An antibody Fv against a CoA-binding protein

The starting design is an antibody Fv that sits mostly on loops of its target, a CoA-binding protein from the Bacteroidota/Chlorobiota group. All structures here are computer models, and the effects on binding are predicted from them, not measured.

Target: MEKEHKTKKTLVLGGSINPGRYANKAIRKLRSYGHTVVSVGNKEGTVEDVVIRKGTPFFNDLHTITVYLSAKNQKQYYDYLIGMQPERIVFNPGAENQELAELARKNNIEVIEYCTLILLDTHTF

Starting design: VH: QVQLVQSGAEVKKPGASVKVSCKASGYTYFFFEINWMRQAPGQGLEWMGWIGNLGQKPTYADKFQGRVTFTLDTSISTAYMELSRLRSDDTAVYYCARWGWIDPEDEYWGQGTLVTVSS VL: DVVMTQSPLSLPVTLGQPASISCRSSQSLDEDESYAEYHWYLQKPGQSPQLLIYLDSNRKSGVPDRFSGSGSGTDFTLKISRVEAEDVGVYYCMQDYDGLYTFGQGTKLEIK

In silico complex, binder last:
């Protein structure tokens, strides 16, 4: 029986309302496990109770940022992501970015290179 | 570098089947998803469907439902497209492609396989 | 079924002049518009198709900045500010709706 789980406020960067996108699946699965989710993406919309916003809105108390953008599309967000000081950034497959990962480590942010969906399903998120 | 290498050209008679392979190399990805398209001579691109290795059922475009089958052999990173009950209007170049998993930036296409259906 | 309609289907252009290609989706604006993603492809003679513009207006790495995409709702436009010889080929718009993909008919760009 799942006895203890910690709710981890998560920013899904690269959020999408398209159910075919893994970022969409991640929003839904994070919510199904009871995590608070905020999202930023290229197109505004809503997935369940999560509003996908454009730009760089500030979010307090982020535990995790999970990245669903290619390294090219991450560049505009470096200061934004670091400035929110999450405990960790998760780079999903295809989102790997050595430049941002090094910047995160310099700022005492843990770097994880793994699939968020698998972390959730294996209860290691 | 990611490459998708397809099997060679084929000539088939009406009523036969054809099986085209698409082998991926250059990356060790945890996910392996392949889309199939075709292009008849002088015509546009048609999407046929896709298959992936995360337990998803293949998706087939309505036009090809019942005639096309996608299979995947993850041990050799190879996808297969089999089209049955071939007609002369199935003559086309068949392409495999891998879309980007997180966004379309990392999209790759195979070189194409010409399938000619003639009596 | 969604239909992606391109205009024009044939586009002869003088070198150095601008070009514009329109694409329209038959999909309903009120229900399915928010789920759809739109992309542009170029197929140069003898080559596989290649992605140019994704998610309406984002250029793929290595695509020259003379290419731009715009649009909203169901109406999308690809523009080339100054056509060069290497731009010859067939241009396709493509819709991705929940992993279902539909290509437009293609626009053949030629130098006249």
């Amino acid at each position: 029986m799942e006895k203890e789980h910690k709710t981890k406020k998560t920013l899904v960067l690269g959020g999408s309302i398209n159910p075919g996108r893994y970022a969409n699946k991640a929003i839904r699965k994070l919510r199904s496990y009871g995590h608070t989710v905020v999202s930023v993406g290229n197109k505004e919309g809503t997935v369940e109770d999560v509003v996908i916003r454009k730009g760089t809105p500030f979010f307090n108390d982020l535990h995790t940022i999970t990245v669903y953008l290619s390294a090219k599309n991450q560049k505009q967000y470096y200061d934004y992501l670091i400035g929110m000081q999450p405990e960790r950034i998760v780079f999903n497959p295809g989102a790997e970015n050595q430049e941002l990962a090094e910047l995160a480590r310099k700022n005492n942010i843990e770097v994880i290179e793994y699939c968020t969906l698998i972390l959730l399903d294996t209860h290691t998120f | 570098q990611v490459q998708l290498v397809q099997s060679g050209a084929e000539v088939k008679k009406p009523g036969a089947s054809v099986k085209v392979s698409c082998k991926a190399s250059g990356y060790t990805y945890f996910f392996f998803e392949i889309n199939w398209m075709r292009q008849a001579p002088g015509q546009g691109l048609e999407w046929m469907g896709w298959i992936g290795n995360l337990g998803q059922k293949p998706t087939y475009a309505d036009k090809f439902q019942g005639r096309v089958t996608f299979t995947l052999d993850t041990s050799i990173s190879t996808a297969y497209m089999e089209l049955s009950r071939l007609r002369s209007d199935d003559t086309a170049v068949y392409y495999c492609a891998r879309w980007g998993w997180i966004d379309p930036e990392d999209e790759y296409w195979g070189q194409g396989t010409l399938v000619t259906v003639s009596s | 079924d969604v239909v992606m309609t391109q205009s024009p289907l044939s586009l002869p252009v003088t070198l150095g002049q601008p070009a514009s290609i329109s694409c329209r989706s038959s999909q309903s604006l009120d229900e399915d518009e928010s789920y759809a993603e739109y992309h542009w492809y170029l197929q140069k003679p003898g080559q596989s198709p290649q992605l140019l513009i994704y998610l309406d207006s984002n250029r793929k790495s290595g695509v020259p900045d003379r290419f731009s995409g715009s649009g909203s709702g169901t109406d999308f436009t690809l523009k080339i500010s100054r056509v060069e010889a290497e731009d010859v080929g067939v241009y396709y718009c493509m819709q991705d709706y929940d992993g279902l993909y539909t290509f437009g008919q293609g626009t053949k760009l030629e130098i006249k």

Numbering is sequential along each chain. The third heavy-chain loop lies against target Y68 to S70 and P93 to A95, while the other heavy-chain loops meet target Y22. The light chain covers target S16 to R21 and reaches K43 and N73. Each round changes the best design so far, the incumbent.

We begin with light-chain Y54→T + D98→Q, and predicted binding is reduced. Threonine loses the tyrosine's hydrogen bond to target N73, probably for lack of reach. Glutamine only brushes target N18 and P19, where aspartate rested on P19 and bonded to the G20 backbone.

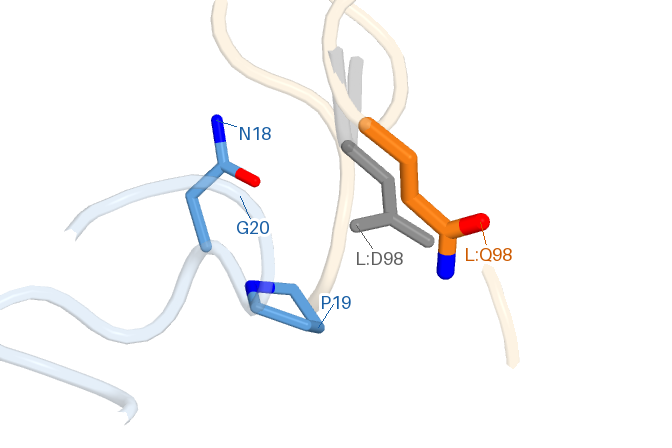
Light-chain D98→Q beside target N18, P19 and G20, with the old side chain gray, the new one orange and target residues blue. Each close-up shows one of several predicted models, with close polar atoms joined by dashes; only those that persist from model to model count as bonds in the text.

With light-chain Y35→I + G99→Y, predicted binding is greatly reduced. Y35 lay against target I17, and G99 grazed target N18 and G20. A ring may not fit where glycine was, but the variant cannot be placed reliably, so contacts cannot settle the cause.

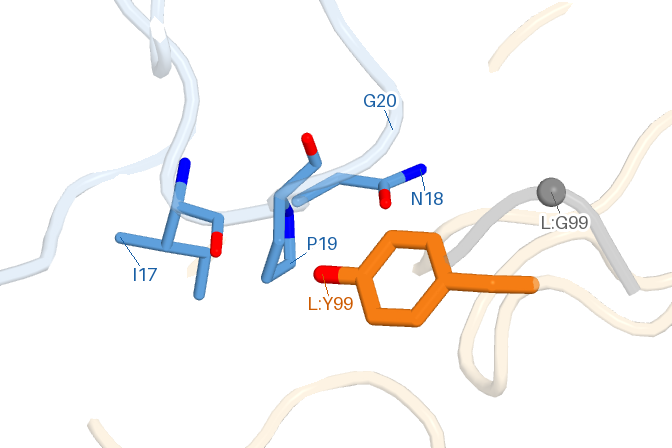
Light-chain G99→Y, laid onto the incumbent's pose, near target I17 to G20.

Heavy-chain I102→V + light-chain D98→R is predicted to be beneficial. The smaller valine gives up target S70 but keeps Y68, L69, G94 and A95, and its backbone now bonds to target R21. Arginine stays on target P19, trading the bond to G20 for one from its own backbone to N18. Both loops may sit more comfortably, and this becomes the incumbent.

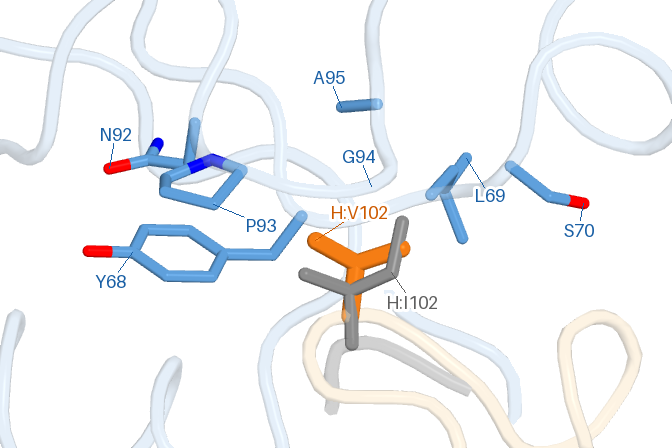
Heavy-chain I102→V among target Y68 to S70 and N92 to A95.

Next, heavy-chain W101→I + light-chain R98→Q is expected to give a weaker binder. Tryptophan spanned target Y22 and P93, whereas isoleucine reaches only Y22. Glutamine holds target P19 but drops the backbone bond to N18. Either loss could matter.

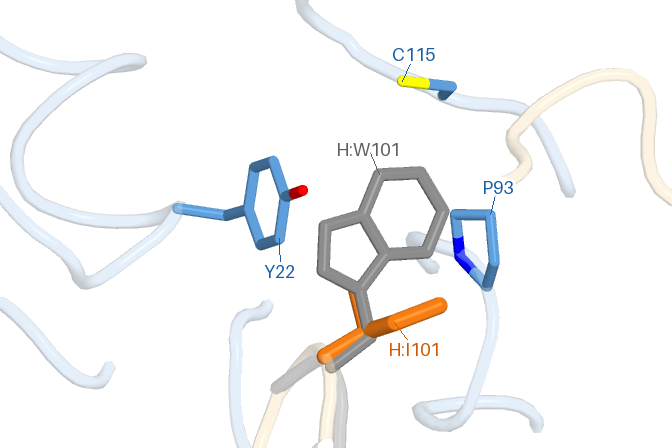
Heavy-chain W101→I with target Y22, P93 and C115.

Heavy-chain L54→F + light-chain A36→D is predicted to be deleterious. Phenylalanine keeps target I118 but leaves Y22 for L117. D36 makes a backbone bond to target K43, which alanine only skimmed. Losses elsewhere, including the bond from light-chain R98 to target N18, may outweigh that gain.

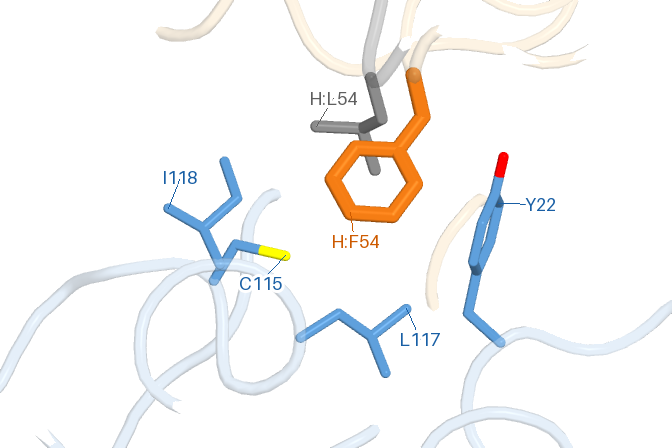
Heavy-chain L54→F with target Y22, C115, L117 and I118.

The next round tries heavy-chain D103→K + light-chain Y97→H, and predicted binding is sharply reduced. D103 hydrogen-bonded to target S70 and N73, while Y97 had no stable contact. No dependable pose emerges, but a long, positive lysine seems a poor substitute for a short hydrogen-bond acceptor.

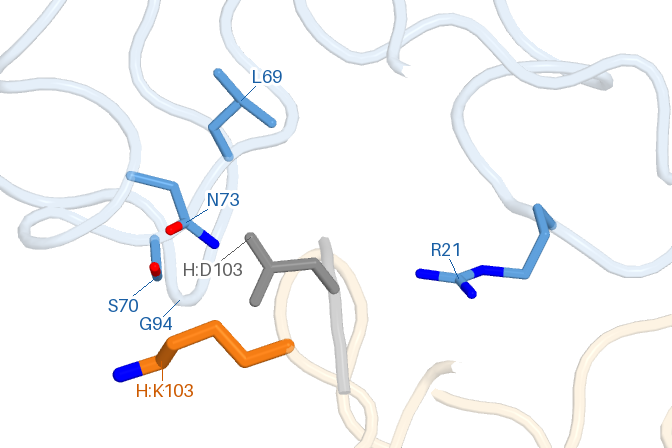
Heavy-chain D103→K near target R21, S70 and N73.

With heavy-chain W101→Y + P104→G, predicted binding is improved. Tyrosine keeps target Y22 and P93 and adds Y68. Proline hardly met target R21, and glycine makes no lasting contact, though its flexibility may help the loop settle. Light-chain L55 also comes against target R21. Both changes carry forward.

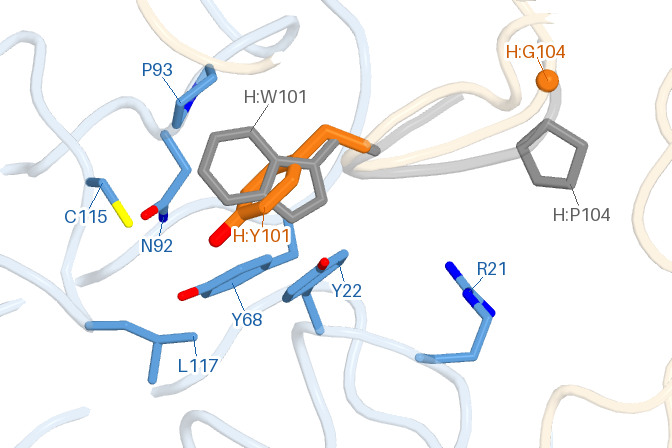
Heavy-chain W101→Y + P104→G with target R21, Y22, Y68 and P93.

Heavy-chain D103→L + light-chain E37→W is expected to make a far weaker binder. Leucine cannot reproduce aspartate's hydrogen bonds to target S70 and N73, and lies against R21. Tryptophan replaces glutamate's bonds to target S16 and N18, and its salt bridge to R21, with simple packing. The pose shifts, suggesting that bulk cannot stand in for these polar links.

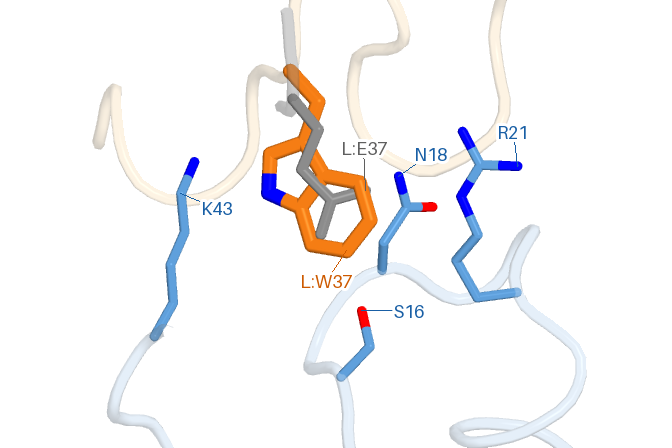
Light-chain E37→W with target S16, N18, R21 and K43.

Light-chain Y35→R + Y54→R reduces predicted binding. R35 keeps target I17 but loses P19. R54 gives up the hydrogen bond to target N73 and brings a positive charge near target R21, where repulsion is plausible. Heavy-chain D103 also loses its bonds to target S70.

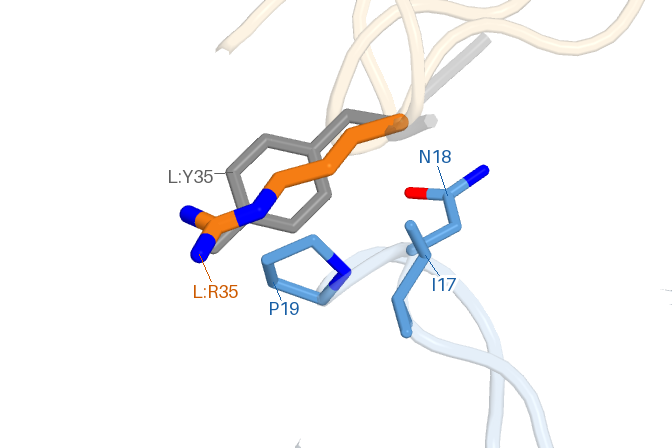
Light-chain Y35→R beside target I17, N18 and P19.

Now take heavy-chain V102→F + light-chain L55→D, a pair predicted to be deleterious. Phenylalanine adds target P93 and A95, and aspartate turns packing against target R21 into a salt bridge while also bonding to N42. Yet the backbone bond from position 102 to target R21 disappears, and heavy-chain Y101 leaves target P93. Perhaps the larger ring displaces its own loop.

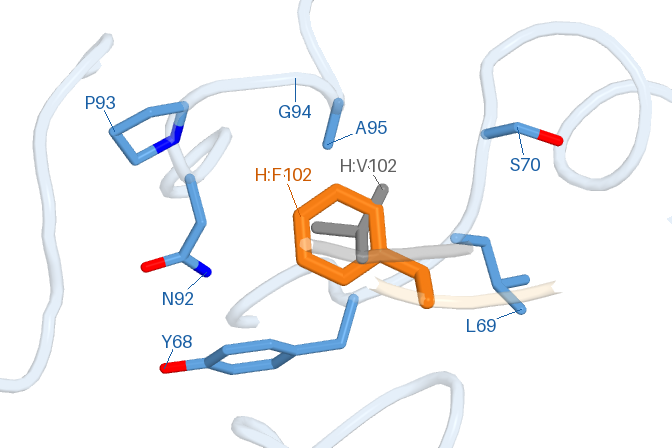
Heavy-chain V102→F among target Y68 to S70 and N92 to A95.

For heavy-chain D103→T + light-chain S34→I, predicted binding is reduced. Threonine bonds to target R21 instead of S70 and N73. Isoleucine stays on target I17 and adds a backbone bond to K43, apparently too little to offset the rearranged heavy-chain contacts.

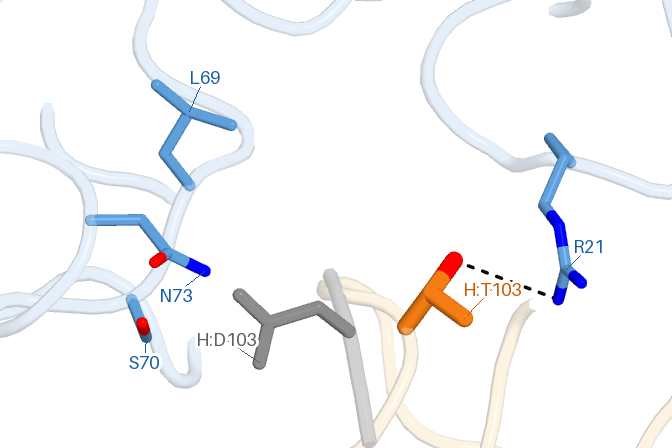
Heavy-chain D103→T with target R21, L69, S70 and N73.

The variant with heavy-chain Y101→F + light-chain Y35→G is expected to be a weaker binder. Without its hydroxyl, the ring at 101 keeps target Y22 and P93 but loses Y68. Glycine only grazes target I17, where tyrosine covered I17 and P19. Thinner packing at either site could explain this.

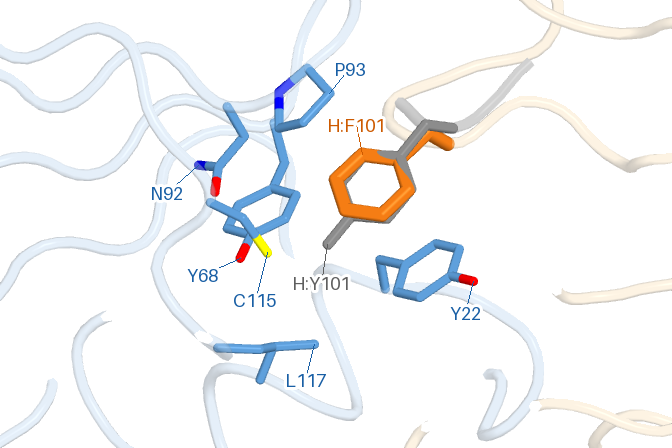
Heavy-chain Y101→F with target Y22, Y68 and P93.

Light-chain D96→N + R98→W is predicted to be deleterious. Asparagine preserves the hydrogen bond to target N18, but removes a negative charge near target R21. Tryptophan rests on target P19 without arginine's backbone bond to N18, and light-chain E37 loses its bond to target S16. The grip on this loop seems to loosen.

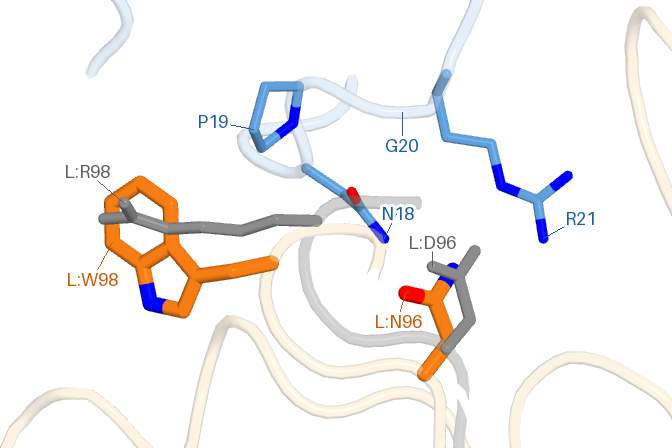
Light-chain D96→N + R98→W beside target N18 to R21.

After light-chain Y35→A + E37→D, predicted binding is improved. Alanine lets go of target P19, keeps I17 and gains a backbone bond to N18. Aspartate retains target N18, loses S16 and forms its salt bridge with K43 instead of R21. Light-chain D96 adds a backbone bond to target N18 too, so the shorter side chains may let the backbones approach. This is the new incumbent.

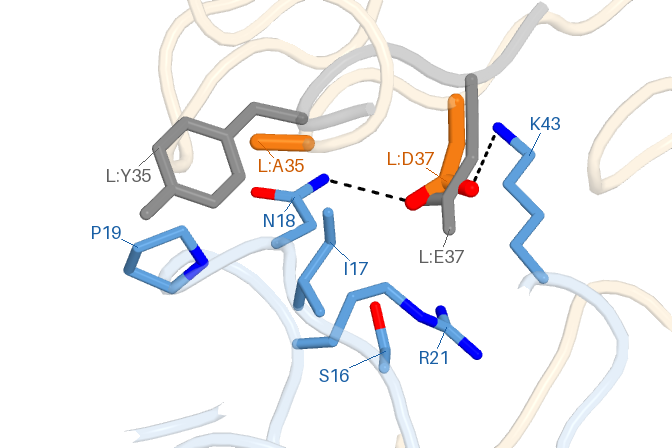
Light-chain Y35→A + E37→D with target S16 to P19, R21 and K43.

Light-chain E33→S + A35→G reduces predicted binding. Neither residue at light-chain 33 holds the target steadily. Glycine loses alanine's firm contact with target I17 and its backbone bond to N18, which suggests that even a methyl group helps seat this loop, though the paired change leaves that unproven.

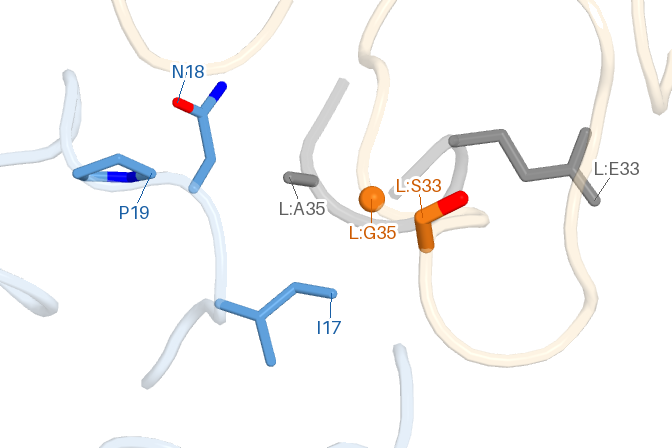
Light-chain E33→S + A35→G near target I17, N18 and P19.

Heavy-chain F31→L + light-chain D37→Q is predicted to be strongly deleterious. Leucine meets target Y22 and C115 in place of P93. Neutral glutamine still bonds to target N18 but cannot form the salt bridge to K43. The lost ring, the lost charge or both may be responsible.

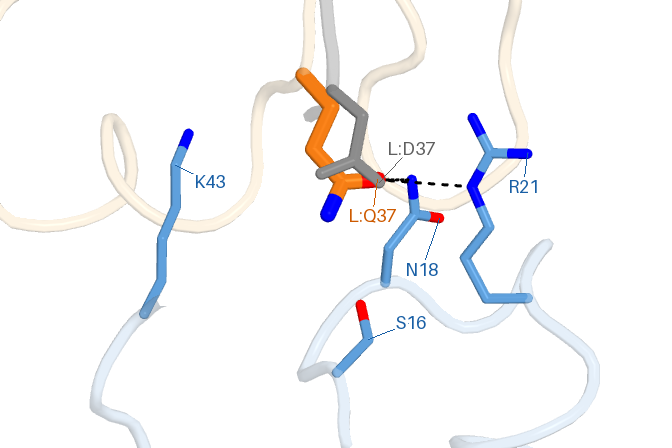
Light-chain D37→Q with target S16, N18, R21 and K43.

With heavy-chain V102→M + D103→Q, we get what is expected to be a weaker binder. Methionine covers the same patch as valine but lacks the backbone bond to target R21. Glutamine, longer than aspartate and uncharged, loses target S70 and N73 and makes only glancing contacts. Preserved packing apparently cannot make up for the missing hydrogen bonds.

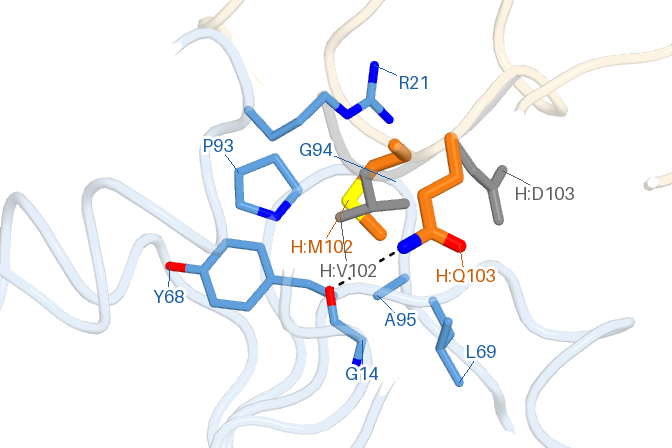
Heavy-chain V102→M + D103→Q with target R21, Y68, L69, G94 and A95.

The best design overall carries heavy-chain W101→Y + I102→V + P104→G and light-chain Y35→A + E37→D + D98→R. Its interface is modelled with confidence, and it is expected to be a far stronger binder than the starting design.

Final design: VH: QVQLVQSGAEVKKPGASVKVSCKASGYTYFFFEINWMRQAPGQGLEWMGWIGNLGQKPTYADKFQGRVTFTLDTSISTAYMELSRLRSDDTAVYYCARWGYVDGEDEYWGQGTLVTVSS VL: DVVMTQSPLSLPVTLGQPASISCRSSQSLDEDESAADYHWYLQKPGQSPQLLIYLDSNRKSGVPDRFSGSGSGTDFTLKISRVEAEDVGVYYCMQDYRGLYTFGQGTKLEIK

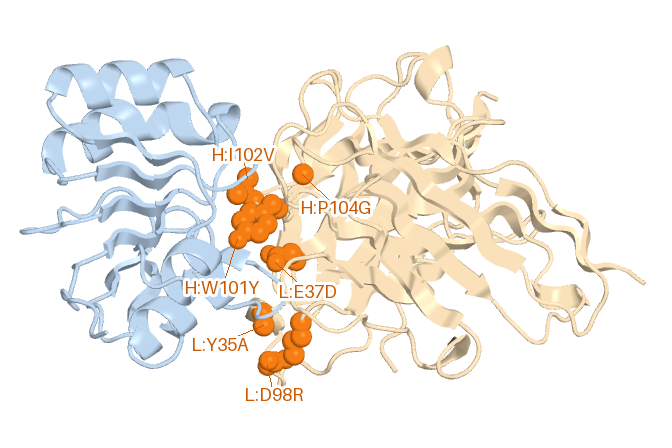
The final complex, with the target pale blue, the binder pale orange and side chains that differ from the start as orange spheres.

So what does this target want? Every change came paired, so preferences at single positions are inferences. In the third heavy-chain loop, the predictions favor tyrosine at 101 across target Y22 and P93, a compact valine at 102 against target Y68, L69, G94 and A95, and aspartate at 103 bonding to target S70 and N73. Heavy-chain F31 on target P93 and heavy-chain L54 on target I118 support that core.

On the light chain, they favor alanine at 35 against target I17, a short acid at 37 between target N18 and K43, aspartate at 96 and arginine at 98 holding target N18, and tyrosine at 54 reaching target N73. They disfavor replacing heavy-chain D103, enlarging heavy-chain V102, removing the charge at light-chain 37, trimming light-chain 35 to glycine, or putting a positive charge at light-chain 54 near target R21. Above all, the predictions favor well-placed acids and side chains that leave backbone hydrogen bonds intact over added bulk.